# Recognizing a mixed surface on a Flavobacterium S9 peptidase

A site that combines nonpolar side chains with an exposed strand edge poses two chemical problems: a binder must fit the greasy surface, and it must replace the hydrogen bonds that the backbone would otherwise make with water. The target here is a Flavobacterium protein containing a peptidase S9 prolyl oligopeptidase catalytic domain. A 73-residue minibinder meets it with its first helix, its fourth strand and the loop that follows.

Target sequence: MASPKNFRTVLNKYLIYSDGLIGHSFGGYETAFIITQTPIFSAAVASGAITDLNSMYHSVSLQLGKPEMWRFQGEQWTMNKPPYEAAEKYNANSPIMHIANITTPVLLWTGKDDKMVDTHQSMEYYLALRRLGKKSIMLFYPEEGHTLVKPANQNDVTQKMLQWFDYFLKEDRSEKWIIDGTK

Starting binder: MERQKELITKLWKRFGFDITFEEKESFFSSSFNREMKRFKVRIYEDGEEVGEATADISEDDDAAAYNTNFYER

All structures and changes in binding are computed, not measured. Each round compares a variant with the parent, the best design up to that point.

## Round 1: R14E

Arg14, in the binder's helix, lies against target Gln37 and hydrogen bonds to its side chain and backbone. The R14E variant shows improved predicted binding and becomes the parent. Glu14 rests against target Thr38, while binder Lys10 gains contact with target Ile40. Arginine's hydrogen bonds appear dispensable, and a shorter side chain may fit better.

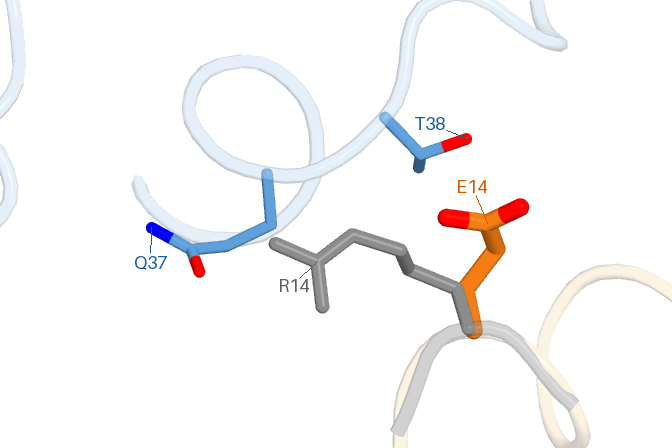
R14E beside target Gln37 and Thr38, with the old side chain gray, the new one orange and target residues blue. In every panel, a dashed line is a polar contact in that particular model; the text counts only contacts that most of the models share.

## Round 2: L7Q/F15Y

In the binder's helix, Leu7 touches target Ile40 and Phe41, while Phe15 nestles among target Phe7, Val10, Leu11, Phe33, Ile34 and Gln37. Carrying L7Q/F15Y, the binder is predicted to bind far worse than the parent, which stays. No reliable pose emerges. Both edits bring polar groups into largely nonpolar surroundings, so either could be responsible.

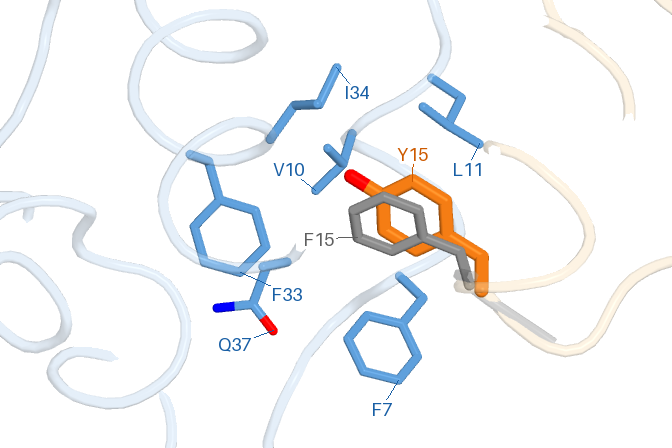
F15Y laid onto the parent's pose, among target Phe7, Val10, Leu11, Phe33, Ile34 and Gln37.

## Round 3: W12M/A65F

The binder's helical Trp12 touches target Leu11 and hydrogen bonds to target Tyr14; its strand residue Ala65 touches that tyrosine and pairs with its backbone. W12M/A65F is expected to leave the binder holding less tightly, and is dropped. Both new residues contact target Leu11 and the backbone pairing survives, but the tryptophan's hydrogen bond disappears. Losing the indole or crowding the interface could explain the decline.

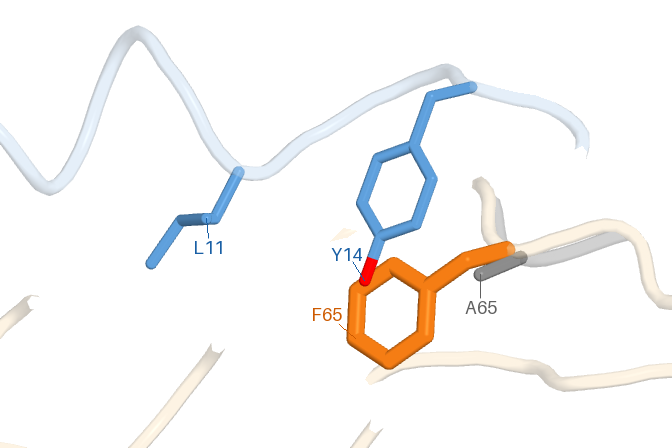
A65F beside target Leu11 and Tyr14.

## Round 4: D61G/F70R

Binder Asp61, on the fourth strand, pairs with the backbone of target Ser18, and the binder's loop residue Phe70 leans on target Arg8. For D61G/F70R, predicted affinity improves, and both edits carry forward. Gly61 keeps the pairing, while Arg70 touches target Phe7 and Arg8 and hydrogen bonds to the backbone of target Lys5. Binder Trp12, Ile43 and Val50 also reach target Phe7. Enclosing that ring may help, though neither edit can take sole credit.

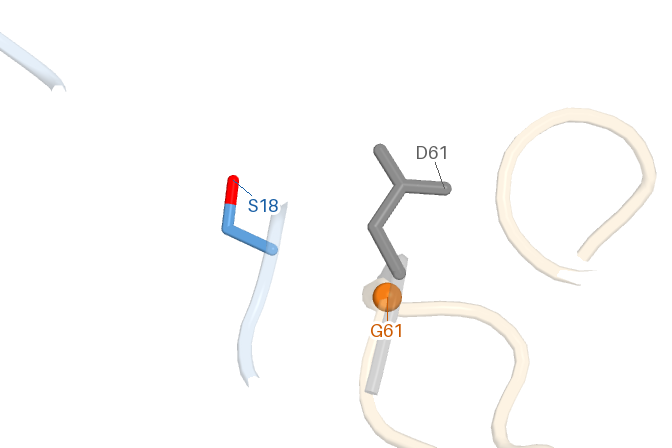
D61G beside target Ser18.

## Round 5: L11N/I43Y

Leu11 of the binder's helix sits among target Leu11, Tyr14, Ile34, Ile40 and Phe41; Ile43 of its second strand touches target Phe7. The prediction for L11N/I43Y is greatly reduced binding, so the parent stays. The variant cannot be placed with confidence. Burying an amide among nonpolar groups is plausibly costly, but the larger tyrosine could also interfere.

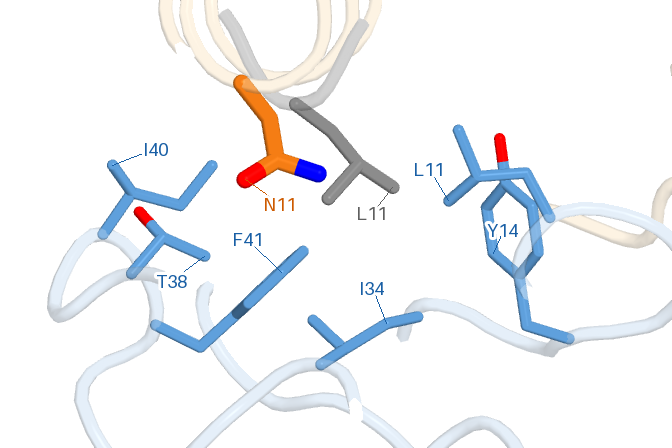
L11N laid onto the parent's pose, with target Leu11, Tyr14, Ile34, Thr38, Ile40 and Phe41.

## Round 6: T68S

Thr68, in the binder's loop, touches target Phe7 and Asn12, and hydrogen bonds to that asparagine and the backbone of target Leu11. The T68S variant shows reduced predicted binding and is set aside. Serine still bonds to Asn12 but loses the other partners, and binder Ile43 and Val50 also part from target Phe7. Threonine's methyl group probably supplies packing while orienting the hydroxyl.

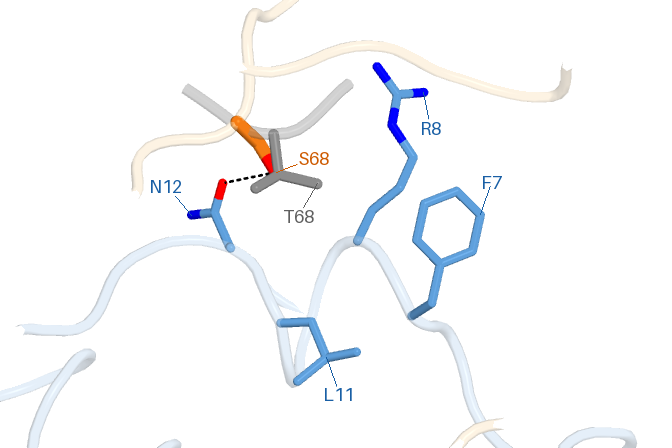
T68S with target Phe7, Arg8, Leu11 and Asn12.

## Round 7: I8F

Ile8, in the binder's helix, rests against target Ile16. Carrying I8F, the binder is predicted to bind worse, so isoleucine stays. The ring reaches target Tyr14 as well as Ile16, but contacts lapse elsewhere, including that of binder Leu11 with target Ile34. The added bulk may unseat the helix.

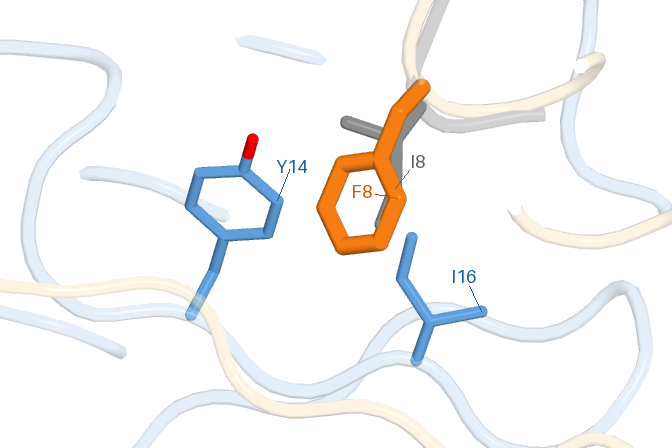
I8F beside target Tyr14 and Ile16.

## Round 8: R70D

Binder Arg70 lies along target Phe7 and Arg8 and bonds to the backbone of target Lys5. R70D is expected to loosen binding and is not kept. Aspartate finds no lasting contact with the target, and the strand's hydrogen bonds rearrange. It is probably too short to cover this surface, and its carboxylate cannot donate a hydrogen bond to a backbone carbonyl.

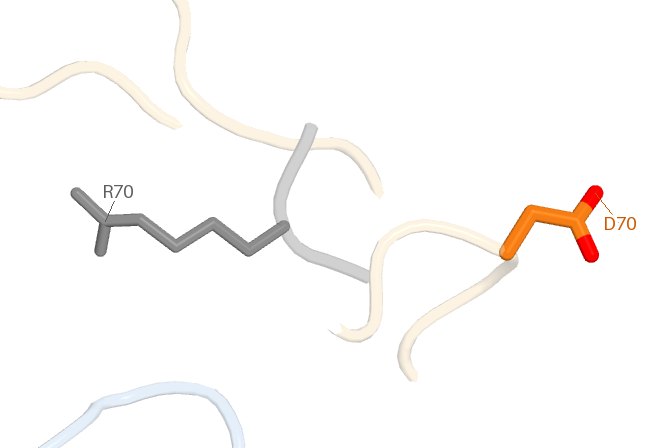
R70D with the parent laid onto the new pose, and no target residue near enough to draw.

## Round 9: K10L/E14F

In the binder's helix, Lys10 touches target Ile40, and Glu14 touches target Thr38 and Ile40. For K10L/E14F, computed affinity declines sharply, and the parent stands. Leu10 only grazes Ile40, Phe14 meets target Met1, Gln37 and Thr38, and binder Arg70 loses target Lys5 and Arg8. The ring may be too bulky here, although its effect is not separated from that of losing lysine.

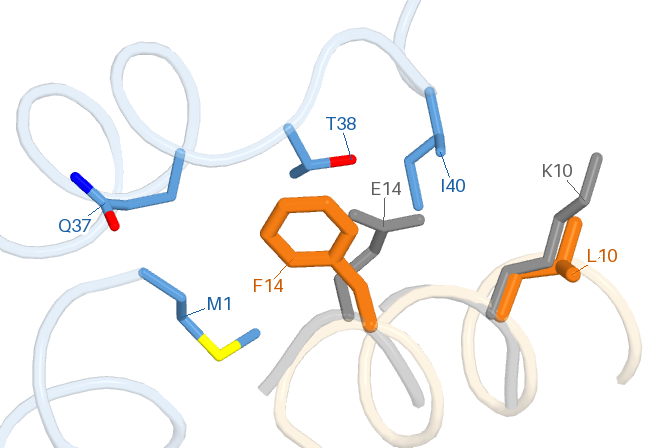
K10L/E14F with target Met1, Gln37, Thr38 and Ile40.

## Round 10: N67L

Binder Asn67, just beyond the fourth strand, pairs backbone to backbone with target Asn12. The prediction for N67L is reduced binding, and the edit is dropped. Leucine touches target Lys13, but the bond to Asn12 disappears and pairing shifts along the strand. Asparagine may better support the backbone shape needed here.

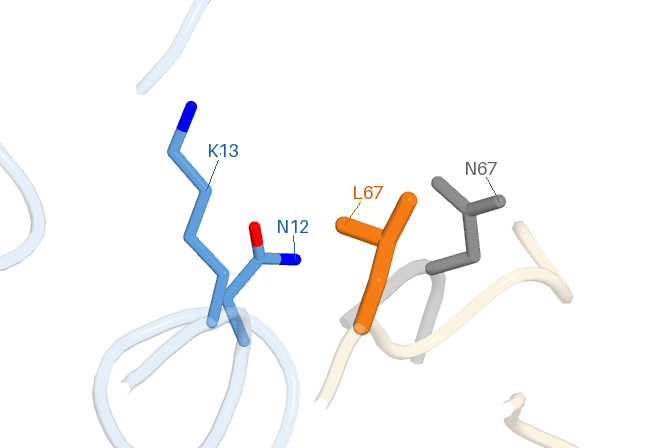
N67L beside target Asn12 and Lys13.

## Round 11: A63V

Ala63, in the binder's fourth strand, pairs with the backbone of target Ile16. The A63V variant shows essentially unchanged predicted binding, and the parent stays. Valine only brushes target Leu15, Ile16 and Tyr17. Some strand pairing is lost, while binder Phe32 meets target Leu15 and binder Asp62 pairs with target Ser18, so gains and losses may cancel.

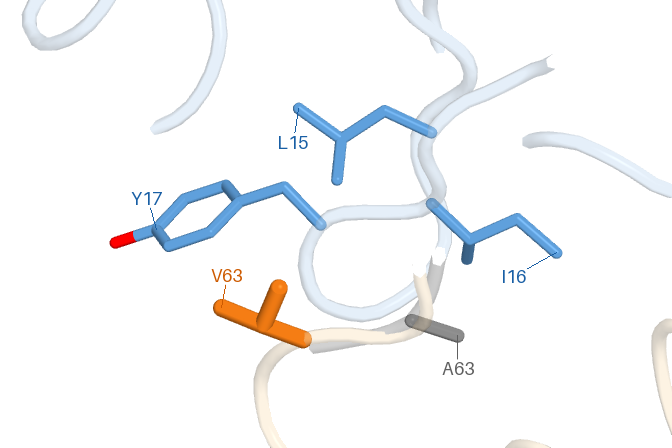
A63V with target Leu15, Ile16 and Tyr17.

## Round 12: N69H

Asn69, in the binder's loop, makes only glancing contact with target Phe7 and Arg8. Carrying N69H, the binder is predicted to bind much like the parent, which is retained. Histidine likewise skims Phe7. Although some neighboring contacts lapse, this side chain seems too peripheral to matter much.

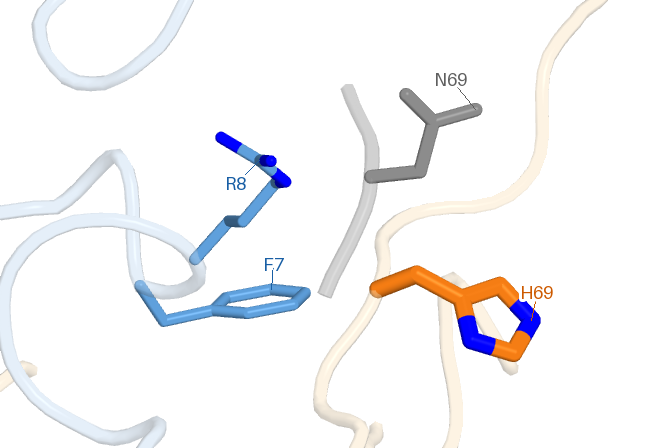
N69H beside target Phe7 and Arg8.

## Round 13: E14A

Binder Glu14 lies against target Thr38 and Ile40. E14A is expected to tighten binding, and the variant becomes the parent. Alanine keeps the Thr38 contact, binder Trp12 regains its hydrogen bond to target Tyr14, and bonds around target Asn12 rearrange. A methyl group apparently suffices here, favoring the helix and avoiding the cost of partly burying a charge.

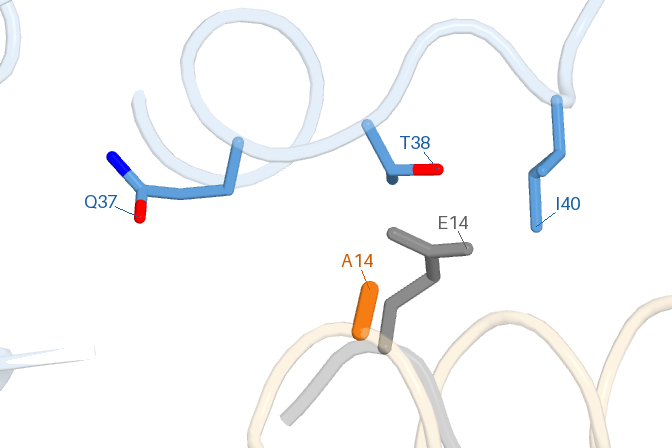
E14A with target Gln37, Thr38 and Ile40.

## Round 14: W12M/R70F

Binder Trp12 touches target Phe7 and Leu11 and bonds to target Tyr14; binder Arg70 touches the same Phe7 and bonds to the backbone of target Lys5. For W12M/R70F, predicted affinity declines, and neither edit is kept. Met12 retains only target Leu11, and Phe70 leans on target Arg8. Lost hydrogen bonds and thinner packing around Phe7 are likely causes, with each edit's share unknown.

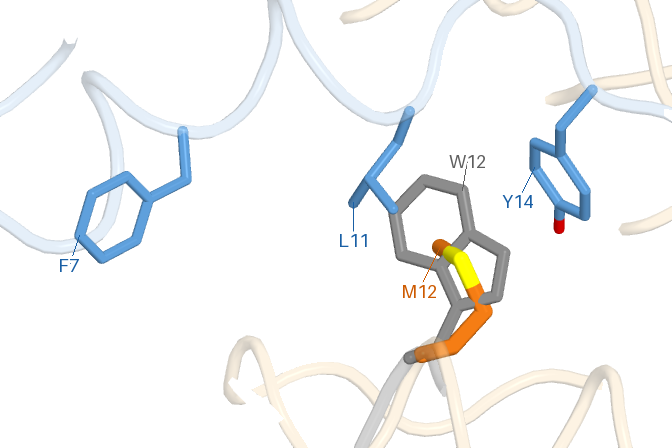
W12M with target Phe7, Leu11 and Tyr14.

## Round 15: A14Y

Binder Ala14 sits against target Thr38. The prediction for A14Y is greatly reduced binding, so alanine stays. The tyrosine spreads over target Thr38, Pro39 and Ile40, while binder Phe15 loses target Ile34. A large ring here may prop the helix away from the nonpolar patch despite making new contacts of its own.

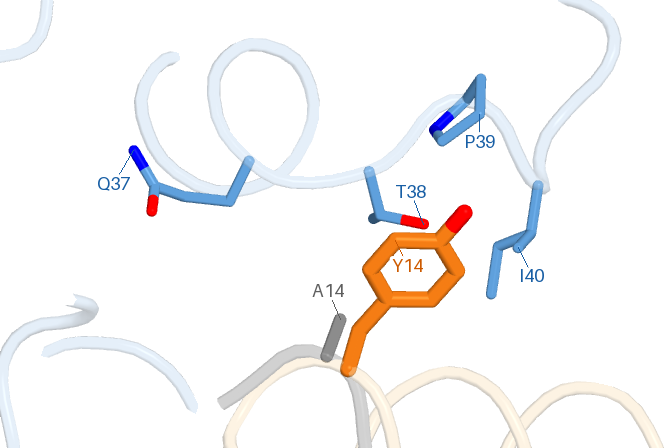
A14Y with target Gln37, Thr38, Pro39 and Ile40.

## Round 16: F17Y/D62M

Binder Phe17, in the loop after the helix, touches target Phe7, while binder Asp62 scarcely reaches target Ile16, Tyr17 and Ser18. The F17Y/D62M variant shows improved predicted binding, and both edits carry forward. The binder's Tyr17 keeps the Phe7 contact, and its Met62 lies across target Leu15 and Tyr17. Nonpolar packing alongside the paired strands is a plausible benefit, but the edits are not tested separately.

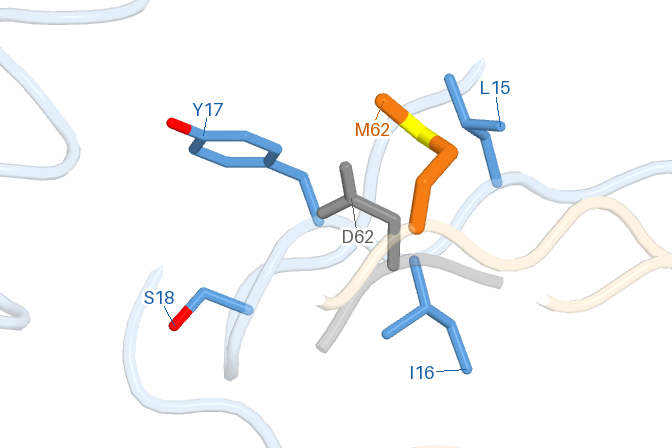
D62M with target Leu15, Ile16, Tyr17 and Ser18.

## Round 17: Y17R/A64G

Binder Tyr17 rests on target Phe7, and the binder's strand residue Ala64 lightly brushes target Tyr14 and Leu15. Carrying Y17R/A64G, the binder is predicted to bind far worse, and the parent stays. Arginine finds no stable partner, glycine remains marginal, and the pose shifts, separating binder Gln4, Trp12 and Phe15 from target Ser18, Phe7 and Val10, respectively. Lost aromatic packing, a floppier strand or both may be responsible.

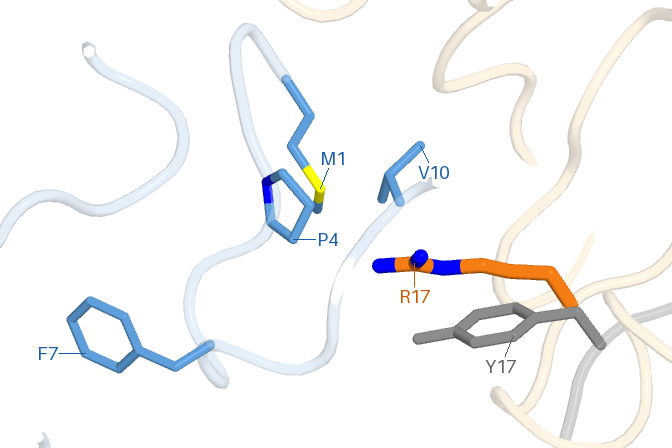
Y17R with target Met1, Pro4, Phe7 and Val10.

## What the target asks of a binder

The best design is the variant from round 16. It differs from the start by R14A/F17Y/D61G/D62M/F70R, has a confidently modelled interface and is predicted to bind far better.

Final binder: MERQKELITKLWKAFGYDITFEEKESFFSSSFNREMKRFKVRIYEDGEEVGEATADISEDGMAAAYNTNRYER

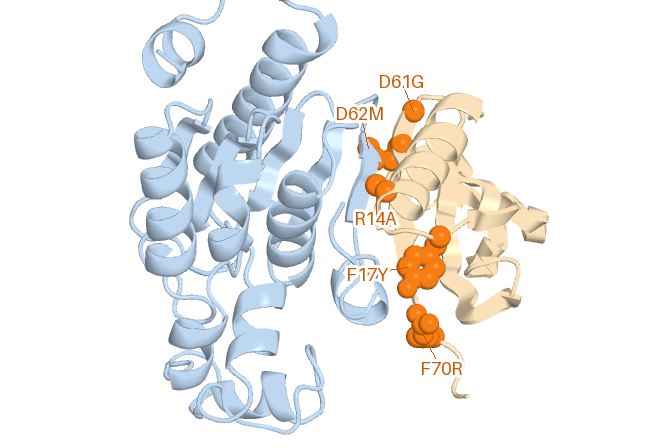
The final complex, with the target pale blue, the binder pale orange and side chains that differ from the start as orange spheres.

The predictions favor a nonpolar helix face, with binder Leu7, Ile8, Leu11 and Phe15 covering the patch around target Leu11, Ile16, Ile34 and Phe41. Paired edits that add polarity to this face fare very poorly. Size matters too: binder position 8 prefers isoleucine to phenylalanine, and position 14 does best with alanine and worst in variants bearing a ring.

Around target Phe7, the favored arrangement combines the binder's aromatic Trp12 and Tyr17, aliphatic Ile43 and Val50, and loop residues Thr68 and Arg70. Single edits support threonine over serine at 68, arginine over aspartate at 70 and asparagine over leucine at nearby 67. The case for the aromatic residues rests on paired edits.

Along the target's strand edge, the predictions favor backbone pairing through binder positions 61, 63 and 65, with methionine at 62 covering the neighboring side chains. They argue against burying polar groups in the nonpolar patch, stripping away the packing around target Phe7, and adding bulk that gains a local contact at the expense of the overall fit.